The surface this antibody Fv covers has two main features: a helix presenting both polar and hydrophobic side chains, and a neighboring patch of strands and loops rich in acidic and aromatic residues. They belong to a DUF3081 family protein from Shewanella.

Target sequence: MKNEIDIQWVLRVVNKINAEGEKLDGGYKLNGLTVTSDLEGYNISIEDGRCSLHIGFHNVYDFDYPDASAIENFMARMRQVASSTAD

Starting Fv: VH: QVQLVQSGAEVKKPGSSVKVSCKASGGTFSNKILSWVRQAPGQGLEWMGWIDISSGAANYAQKFQGRVIITADESSNTAYMELNSLKSEDTAVYYCAKPVKVKVEKGGKLEDNLEVIWGQGTMVTVSS VL: DIVLTQTPLSLPVSLGDQASISCRSSQSFEYSEWLVQRHWYLQKPGQSPKLLIYKASNRASGVPDRFSGSGSGTDFTLKISRVEAEDLGVYFCSQRFFNSAVTFGAGTKLELK

Folding the sequences together gives this model.
């Protein structure tokens, strides 16, 4: 994982997945990333099947992953979404 | 089922402080977020801040930064809002509020729905 | 800071009328409802506020289906299909971006003509 996560950048990625992704029961999926939110709107989770990034209150995050290779793949998928020009 | 019960009305002099309590009873929280909102007589609602009861981390509206302290005691399910350097403009009803998840039937399926539980309000009067 | 402008500030009605209340945000948010939480509350005299609509269009528990909410971008609206006596009071809109500060509108008093 990078030494820091830019929460605002992550929220922009979440918004693109929500706007352009395939709607699933309880979430949206784009580029192998699935995003979900709690009912109250205070927590967001982003998952790719191996990694899970959770963003909650005070922009505290929890990143669950098995190894560094999984992190790099997750972040590559995130960056691919972020670089999309489908405005 | 969850109820929020606040401490009683207070009359304060300018320059003093007030600490209002908010106790949750009748169940467990679906989440740990609790907010404070005030309402001056005849005026609208004004958000003051919120707290994560379990961690004690708090976030404040910029207007109140430096004058408000929001705290919580998770073991007693009680949150507190302390407002310092009181002015007559701080005369208001102070509310605590928290979201609660409830189950409802929609289209033949049982789904989660949102409620917000509000305390009964605490009138704080600041006069000389 | 974000300002929410409610219109009208006073809405006189007869029982059975249709009512519509609007709320406009001073900032344009092109985010989904996941990130911009828009709610409606009703406050009756001497009472605490009560949630009516959350995330722009979802009715809270126990809220009758004569209440509906809609909106996108900077504008969102609350409609009451047939006003009943129990609906009288002051309506507030609110907006919150994710886990940031909450902003309230100034309120709309729904009252009898």
């Amino acid at each position: 994982m990078k030494n820091e996560i830019d929460i605002q950048w992550v929220l922009r990625v979440v918004n693109k997945i929500n706007a352009e992704g395939e709607k699933l029961d309880g979430g949206y999926k784009l580029n192998g990333l699935t995003v979900t939110s709690d009912l109250e709107g205070y927590n967001i989770s982003i998952e790719d099947g191996r990694c899970s990034l959770h963003i909650g209150f005070h922009n505290v995050y929890d990143f669950d992953y098995p190894d560094a290779s999984a992190i790099e793949n997750f972040m590559a998928r995130m960056r691919q979404v972020a670089s999309s020009t489908a405005d | 089922q969850v109820q929020l019960v606040q401490s009683g009305a207070e009359v304060k002099k300018p320059g003093s402080s007030v600490k209002v309590s908010c106790k949750a009873s009748g169940g467990t929280f679906s989440n740990k977020i609790l907010s404070w909102v005030r309402q001056a007589p005849g005026q609208g609602l004004e958000w003051m801040g919120w707290i994560d009861i379990s961690s004690g981390a708090a976030n404040y509206a910029q207007k109140f930064q430096g004058r408000v302290i929001i705290t919580a005691d998770e073991s007693s399910n009680t949150a507190y809002m302390e407002l310092n350097s009181l002015k007559s403009e701080d005369t208001a009803v102070y509310y605590c509020a928290k979201p609660v998840k409830v189950k409802v039937e929609k289209g033949g399926k049982l789904e989660d729905n949102l409620e917000v539980i509000w305390g009964q309000g605490t009138m704080v009067t600041v006069s000389s | 800071d974000i300002v929410l402008t409610q219109t009208p500030l006073s809405l006189p009605v007869s029982l059975g009328d249709q009512a519509s209340i609007s709320c406009r945000s001073s900032q344009s948010f092109e985010y989904s409802e996941w990130l911009v939480q828009r709610h409606w509350y009703l406050q009756k005299p001497g009472q605490s506020p009560k949630l009516l609509i959350y995330k722009a269009s979802n009715r809270a528990s126990g809220v009758p289906d004569r209440f509906s909410g809609s909106g996108s971008g900077t504008d969102f609206t609350l409609k009451i299909s047939r006003v009943e006596a129990e609906d009288l009071g002051v309506y507030f809109c609110s907006q919150r971006f994710f886990n940031s500060a909450v902003t309230f509108g100034a309120g709309t008093k729904l009252e009898l003509k």

All structures and binding effects here are computed, not measured. Binder residues carry HC or LC for heavy or light chain, unprefixed residues are the target's, and numbering is sequential along each chain. Each trial is compared with the parent sequence, the best design so far, and replacements carry forward only where stated.

## Trial 1: HC A58P

What does proline do in place of HC A58, whose backbone hydrogen-bonds to H58? The replacement is predicted to be tolerated. The bond survives, probably because it does not depend on the side chain.

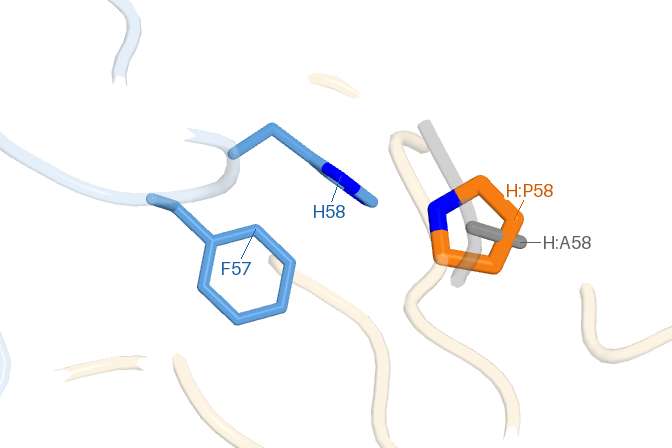
HC A58P near F57 and H58, with the old side chain gray, the new one orange and target residues blue. These views use one predicted model apiece and draw its polar contacts as dashes; the description keeps to bonds found in a majority of the models.

## Trial 2: HC D112M

HC D112 only grazes L39, so how does hydrophobic methionine compare? It ranks about the same. Although better matched to leucine chemically, methionine makes equally marginal contact.

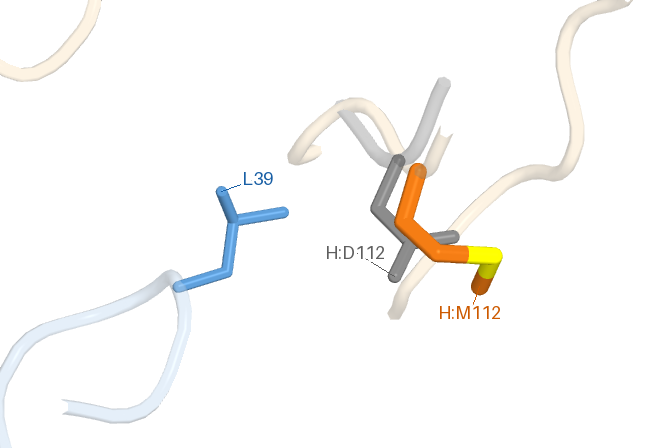
HC D112M beside target L39.

## Trial 3: HC N113D

Does a negative charge matter at HC N113, also on the fringe of L39? Predicted affinity is essentially unchanged. Aspartate stays peripheral, apparently too little engaged to count.

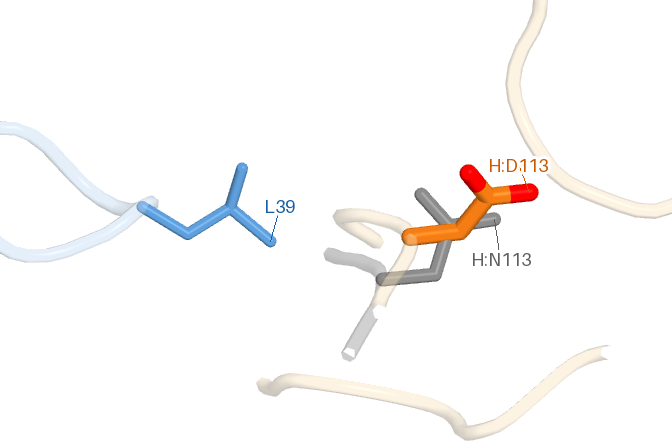
HC N113D beside target L39.

## Trial 4: LC W34T

LC W34 lies against N18, Y28, V35, T36 and S37. What happens when it shrinks to threonine? Predicted affinity increases, and LC W34T joins the parent sequence.

Threonine nestles against the helix at N15, N18 and A19, hydrogen-bonding to both asparagines. Its backbone also bonds to N15, as do those of LC Y31 and LC E33, while LC L35 reaches L11. A small polar residue seems to let the whole CDR-L1 loop settle onto the helix.

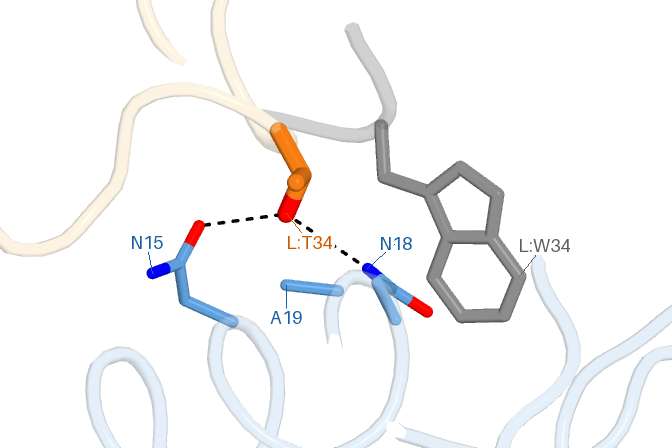
LC W34T with N15, N18 and A19, the old binder superimposed on the new pose.

## Trial 5: LC N99E

In the parent sequence, LC N99 rests on Y42 and hydrogen-bonds to the G56 backbone. How does glutamate fare here? It ranks far lower.

Glutamate moves onto F57 and H58, bonding to the target backbone at H58 and N59. Meanwhile, LC R96 loses its bond to G41, and LC F98 its contact with N43. The longer side chain, which lacks asparagine's hydrogen-bond donor, probably unsettles CDR-L3.

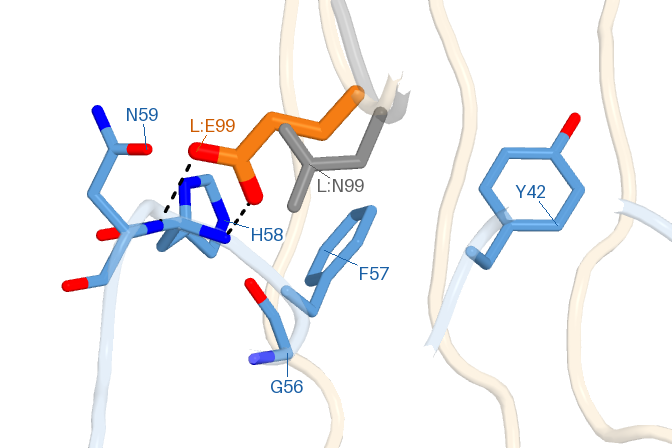
LC N99E among target Y42, G56, F57, H58 and N59.

## Trial 6: LC S32F

LC S32 skims L11, R12 and N15. What does a phenylalanine ring change? The calculation favors it, and LC S32F is carried forward.

The ring lies against L11 and R12, while LC F97 gives up its packing with L11. The gain plausibly comes from covering the leucine and the nonpolar stem of the arginine.

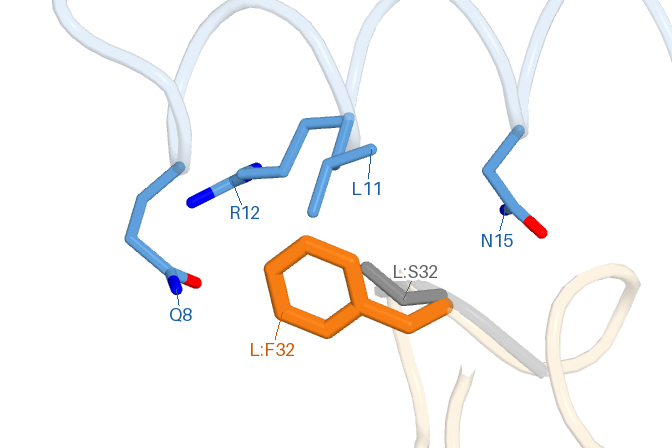
LC S32F with Q8, L11, R12 and N15.

## Trial 7: HC S30Y

What if tyrosine replaces HC S30, a hydrogen-bond partner of E40? The ranking holds steady. Tyrosine spreads over D38, L39 and E40 and bonds to the L39 backbone, and LC K55 gains contacts with the same loop. Losing serine's bond may offset these additions.

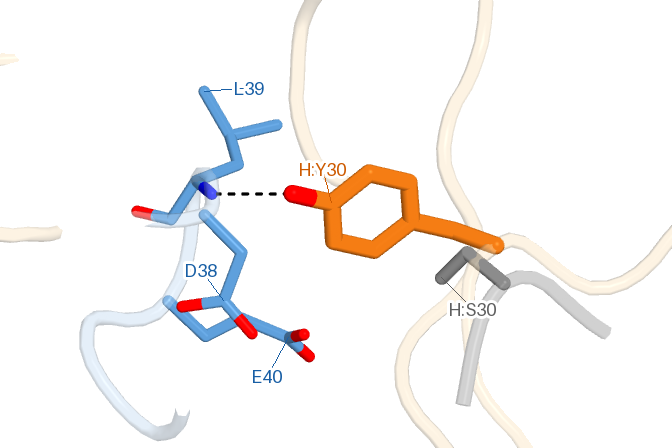
HC S30Y with D38, L39 and E40.

## Trial 8: HC D52G, HC P99T and LC Y31V

HC D52 contacts F57, HC P99 contacts E40, and LC Y31 leans on R12 while its backbone bonds to N15. How do glycine, threonine and valine do in their respective places? Predicted affinity decreases.

Glycine nearly loses F57, and LC F98 parts from N43, but threonine and valine keep their predecessors' contacts. Nothing here singles out one replacement as the cause.

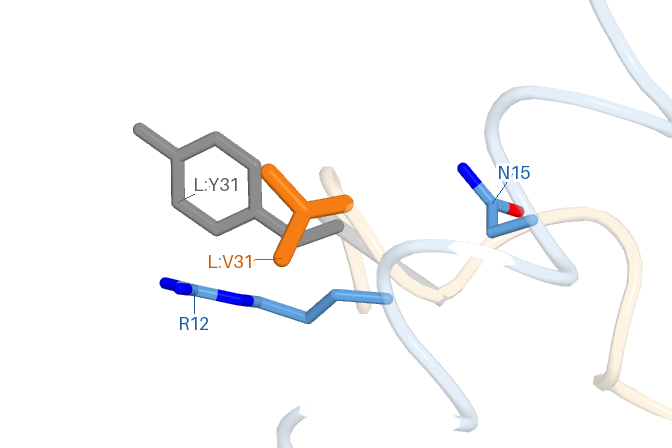
LC Y31V with R12 and N15.

## Trial 9: HC A58Y

Does bulky tyrosine make a difference at HC A58, with its backbone bond to H58? The design ranks level with the parent sequence. That bond persists and LC N99 adds one to the Y42 backbone, but side-chain identity again seems unimportant here.

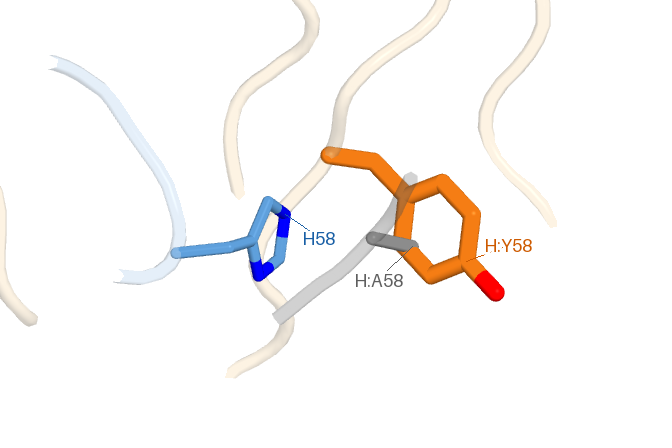
HC A58Y beside target H58.

## Trial 10: LC Y54F, LC R96V and LC F97L

LC Y54 sits against L39, and LC F97 brushes L11. LC R96 lies on Y42 and hydrogen-bonds to the backbones of E40 and G41. What follows when all three take nonpolar replacements? The set is predicted to weaken binding.

LC F54 keeps L39, but LC V96 and LC L97 find no stable partner. New bonds from LC Q37 and LC K55 to the target backbone evidently fail to compensate. Losing arginine is the likeliest cost, though it is not tested alone.

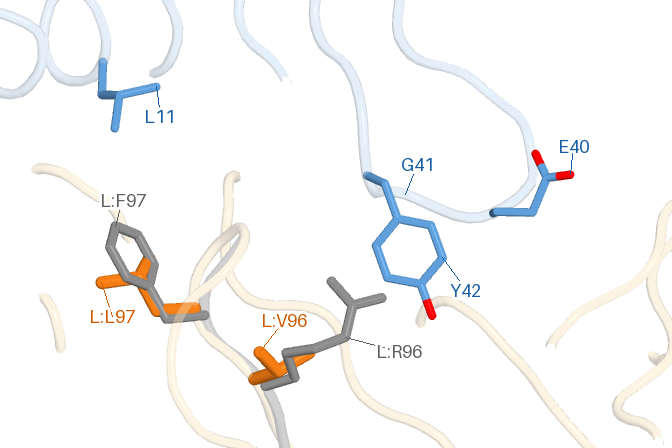
LC R96V and LC F97L with L11, E40, G41 and Y42.

## Trial 11: HC D52E, HC N59S and LC Y31G

HC D52 rests on F57, HC N59 lightly touches H58, and LC Y31 contacts R12 and bonds to N15 through its backbone. What comes of glutamate, serine and glycine at these positions? The combination ranks higher and becomes the parent sequence.

Glutamate has no lasting target contact, serine remains marginal, and HC A58 loses its bond to H58. Glycine keeps only the backbone bond, while LC E33 gains another hydrogen bond to N15. Glycine's flexibility might help CDR-L1 fit, but the contacts explain little and the credit belongs to the set.

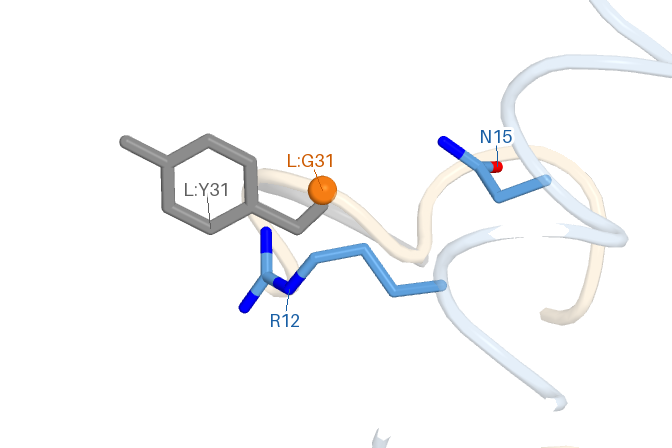
LC Y31G with R12 and N15.

## Trial 12: HC S59T, LC T34I and LC F98P

HC S59 grazes H58, LC T34 bonds to N15 and N18, and LC F98 sits among L11, Y42, N43, I44 and I55. How does the interface respond to threonine, isoleucine and proline? The trio is predicted to be severely damaging.

HC T59 gains a bond to H58. Isoleucine keeps the helix packing and backbone bond but loses the side-chain hydrogen bonds, and proline merely brushes G41. Vacating the phenylalanine's largely hydrophobic pocket is probably costly, and the missing hydroxyl may contribute.

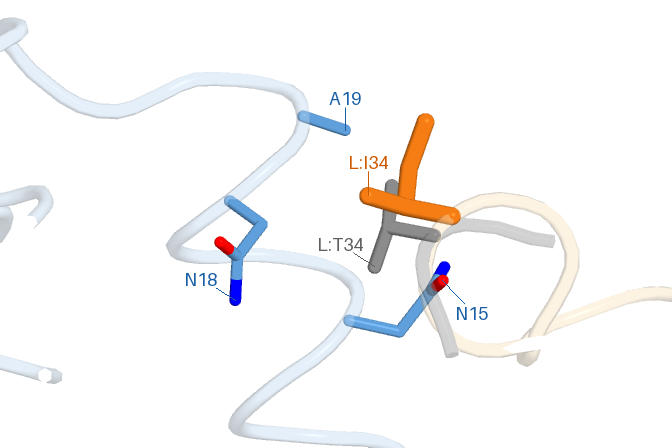
LC T34I with N15, N18 and A19.

## Trial 13: HC S30Y

HC S30 still bonds to E40, so does tyrosine behave differently in the updated parent sequence? Predicted affinity again stays about level. Tyrosine contacts L39 and bonds to its backbone, and HC A58 regains its bond to H58, in what looks like another even trade.

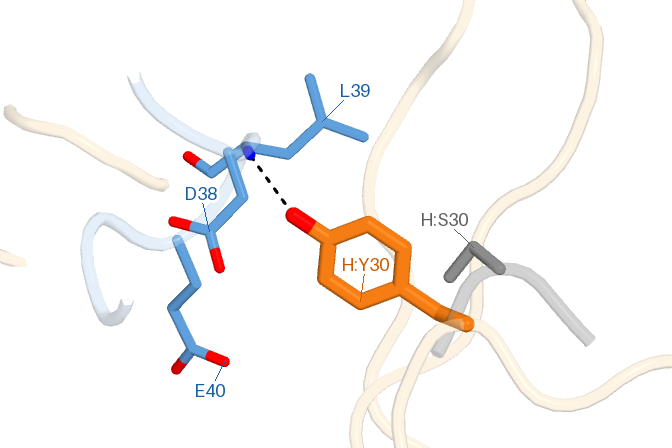
HC S30Y alongside D38, L39 and E40.

## Trial 14: HC S59T

What does threonine alone do at HC S59, on the edge of H58? It is predicted to be tolerated, with no advantage despite a new hydrogen bond to H58. This points to one or both LC replacements as the source of the drop in trial 12.

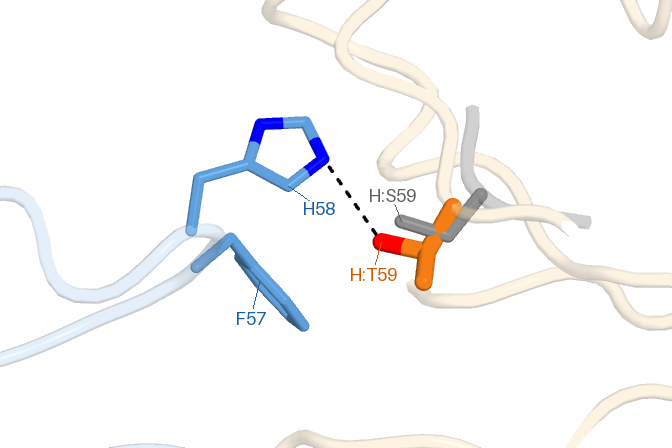
HC S59T with F57 and H58.

## Trial 15: HC I33M, HC L114N and LC F32D

HC I33 contacts Y42, HC L114 covers L39 and E40, and LC F32 lies on L11 and R12. What happens with methionine, asparagine and aspartate instead? The calculation strongly disfavors them.

No reliable bound structure emerges, so the new contacts are unknown. Putting polar groups at two hydrophobic contacts is a plausible cause, but the individual effects cannot be separated.

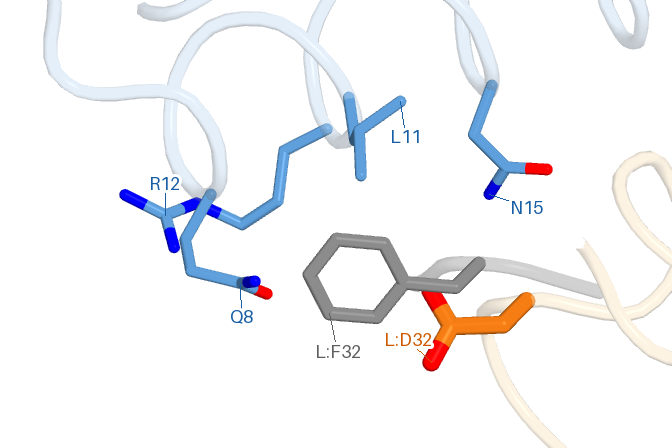
LC F32D with Q8, L11, R12 and N15.

## Trial 16: HC N113S, LC T34E and LC Q37V

HC N113 skims L39, LC T34 hydrogen-bonds to N15 and N18, and LC Q37 just reaches E40 and G41. Where do serine, glutamate and valine leave the design? It ranks lower.

Serine and valine remain peripheral. Glutamate keeps the packing and backbone bond but, like isoleucine, lacks threonine's side-chain bonds, and LC E33 also loses a bond to N15. This suggests the hydroxyl matters, although neither trial isolates it.

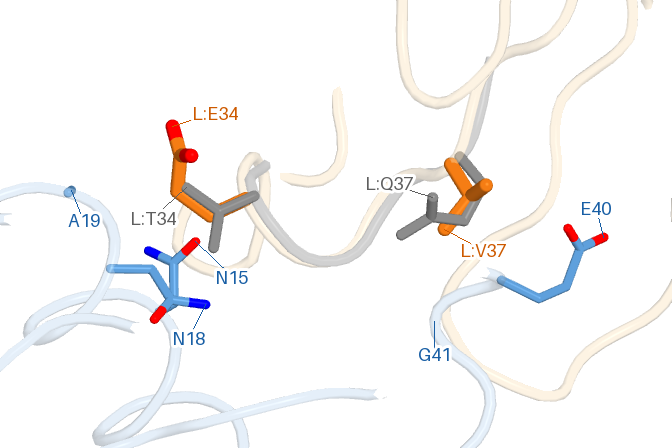
LC T34E and LC Q37V with N15, N18, A19, E40 and G41.

## Trial 17: LC F32R

How does arginine compare with LC F32 against L11 and R12? The two rank about equally. Arginine keeps both contacts and bonds to Q8, but brings its positive charge close to R12. Its long carbon stem probably stands in for the ring, with the polar gains and costs roughly cancelling.

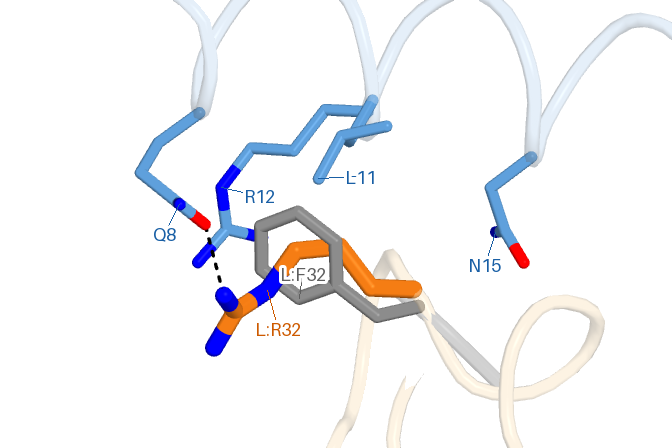
LC F32R with Q8, L11, R12 and N15.

## What this target wants

The best design comes from trial 11 and carries HC D52E, HC N59S, LC Y31G, LC S32F and LC W34T. It ranks far higher than the start, with a confidently predicted interface.

Final Fv: VH: QVQLVQSGAEVKKPGSSVKVSCKASGGTFSNKILSWVRQAPGQGLEWMGWIEISSGAASYAQKFQGRVIITADESSNTAYMELNSLKSEDTAVYYCAKPVKVKVEKGGKLEDNLEVIWGQGTMVTVSS VL: DIVLTQTPLSLPVSLGDQASISCRSSQSFEGFETLVQRHWYLQKPGQSPKLLIYKASNRASGVPDRFSGSGSGTDFTLKISRVEAEDLGVYFCSQRFFNSAVTFGAGTKLELK

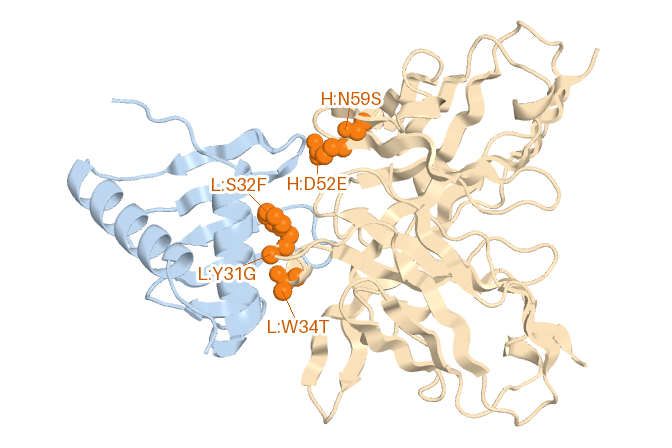
The final complex, with the target pale blue, the binder pale orange and side chains that differ from the start as orange spheres.

Along the helix, the predictions favor a CDR-L1 backbone that hydrogen-bonds to N15. Small, polar LC T34 suits N15 and N18, while LC position 32 does best with enough side chain to cover L11 and R12, whether phenylalanine or arginine.

Across the loops and strands, they favor keeping aromatic LC F98 in its pocket, with LC R96 and LC N99 bonding to the target backbone. HC I33, HC W50, HC L114 and LC Y54 supply hydrophobic cover for Y42, F57 and L39, while polar HC S30 and HC N31 meet E40.

The clearest replacement to avoid is LC N99E. Combinations that remove the LC T34 hydroxyl, LC R96 or major hydrophobic contacts are also disfavored. At the rim, extra bulk or another hydrogen bond brings little predicted benefit.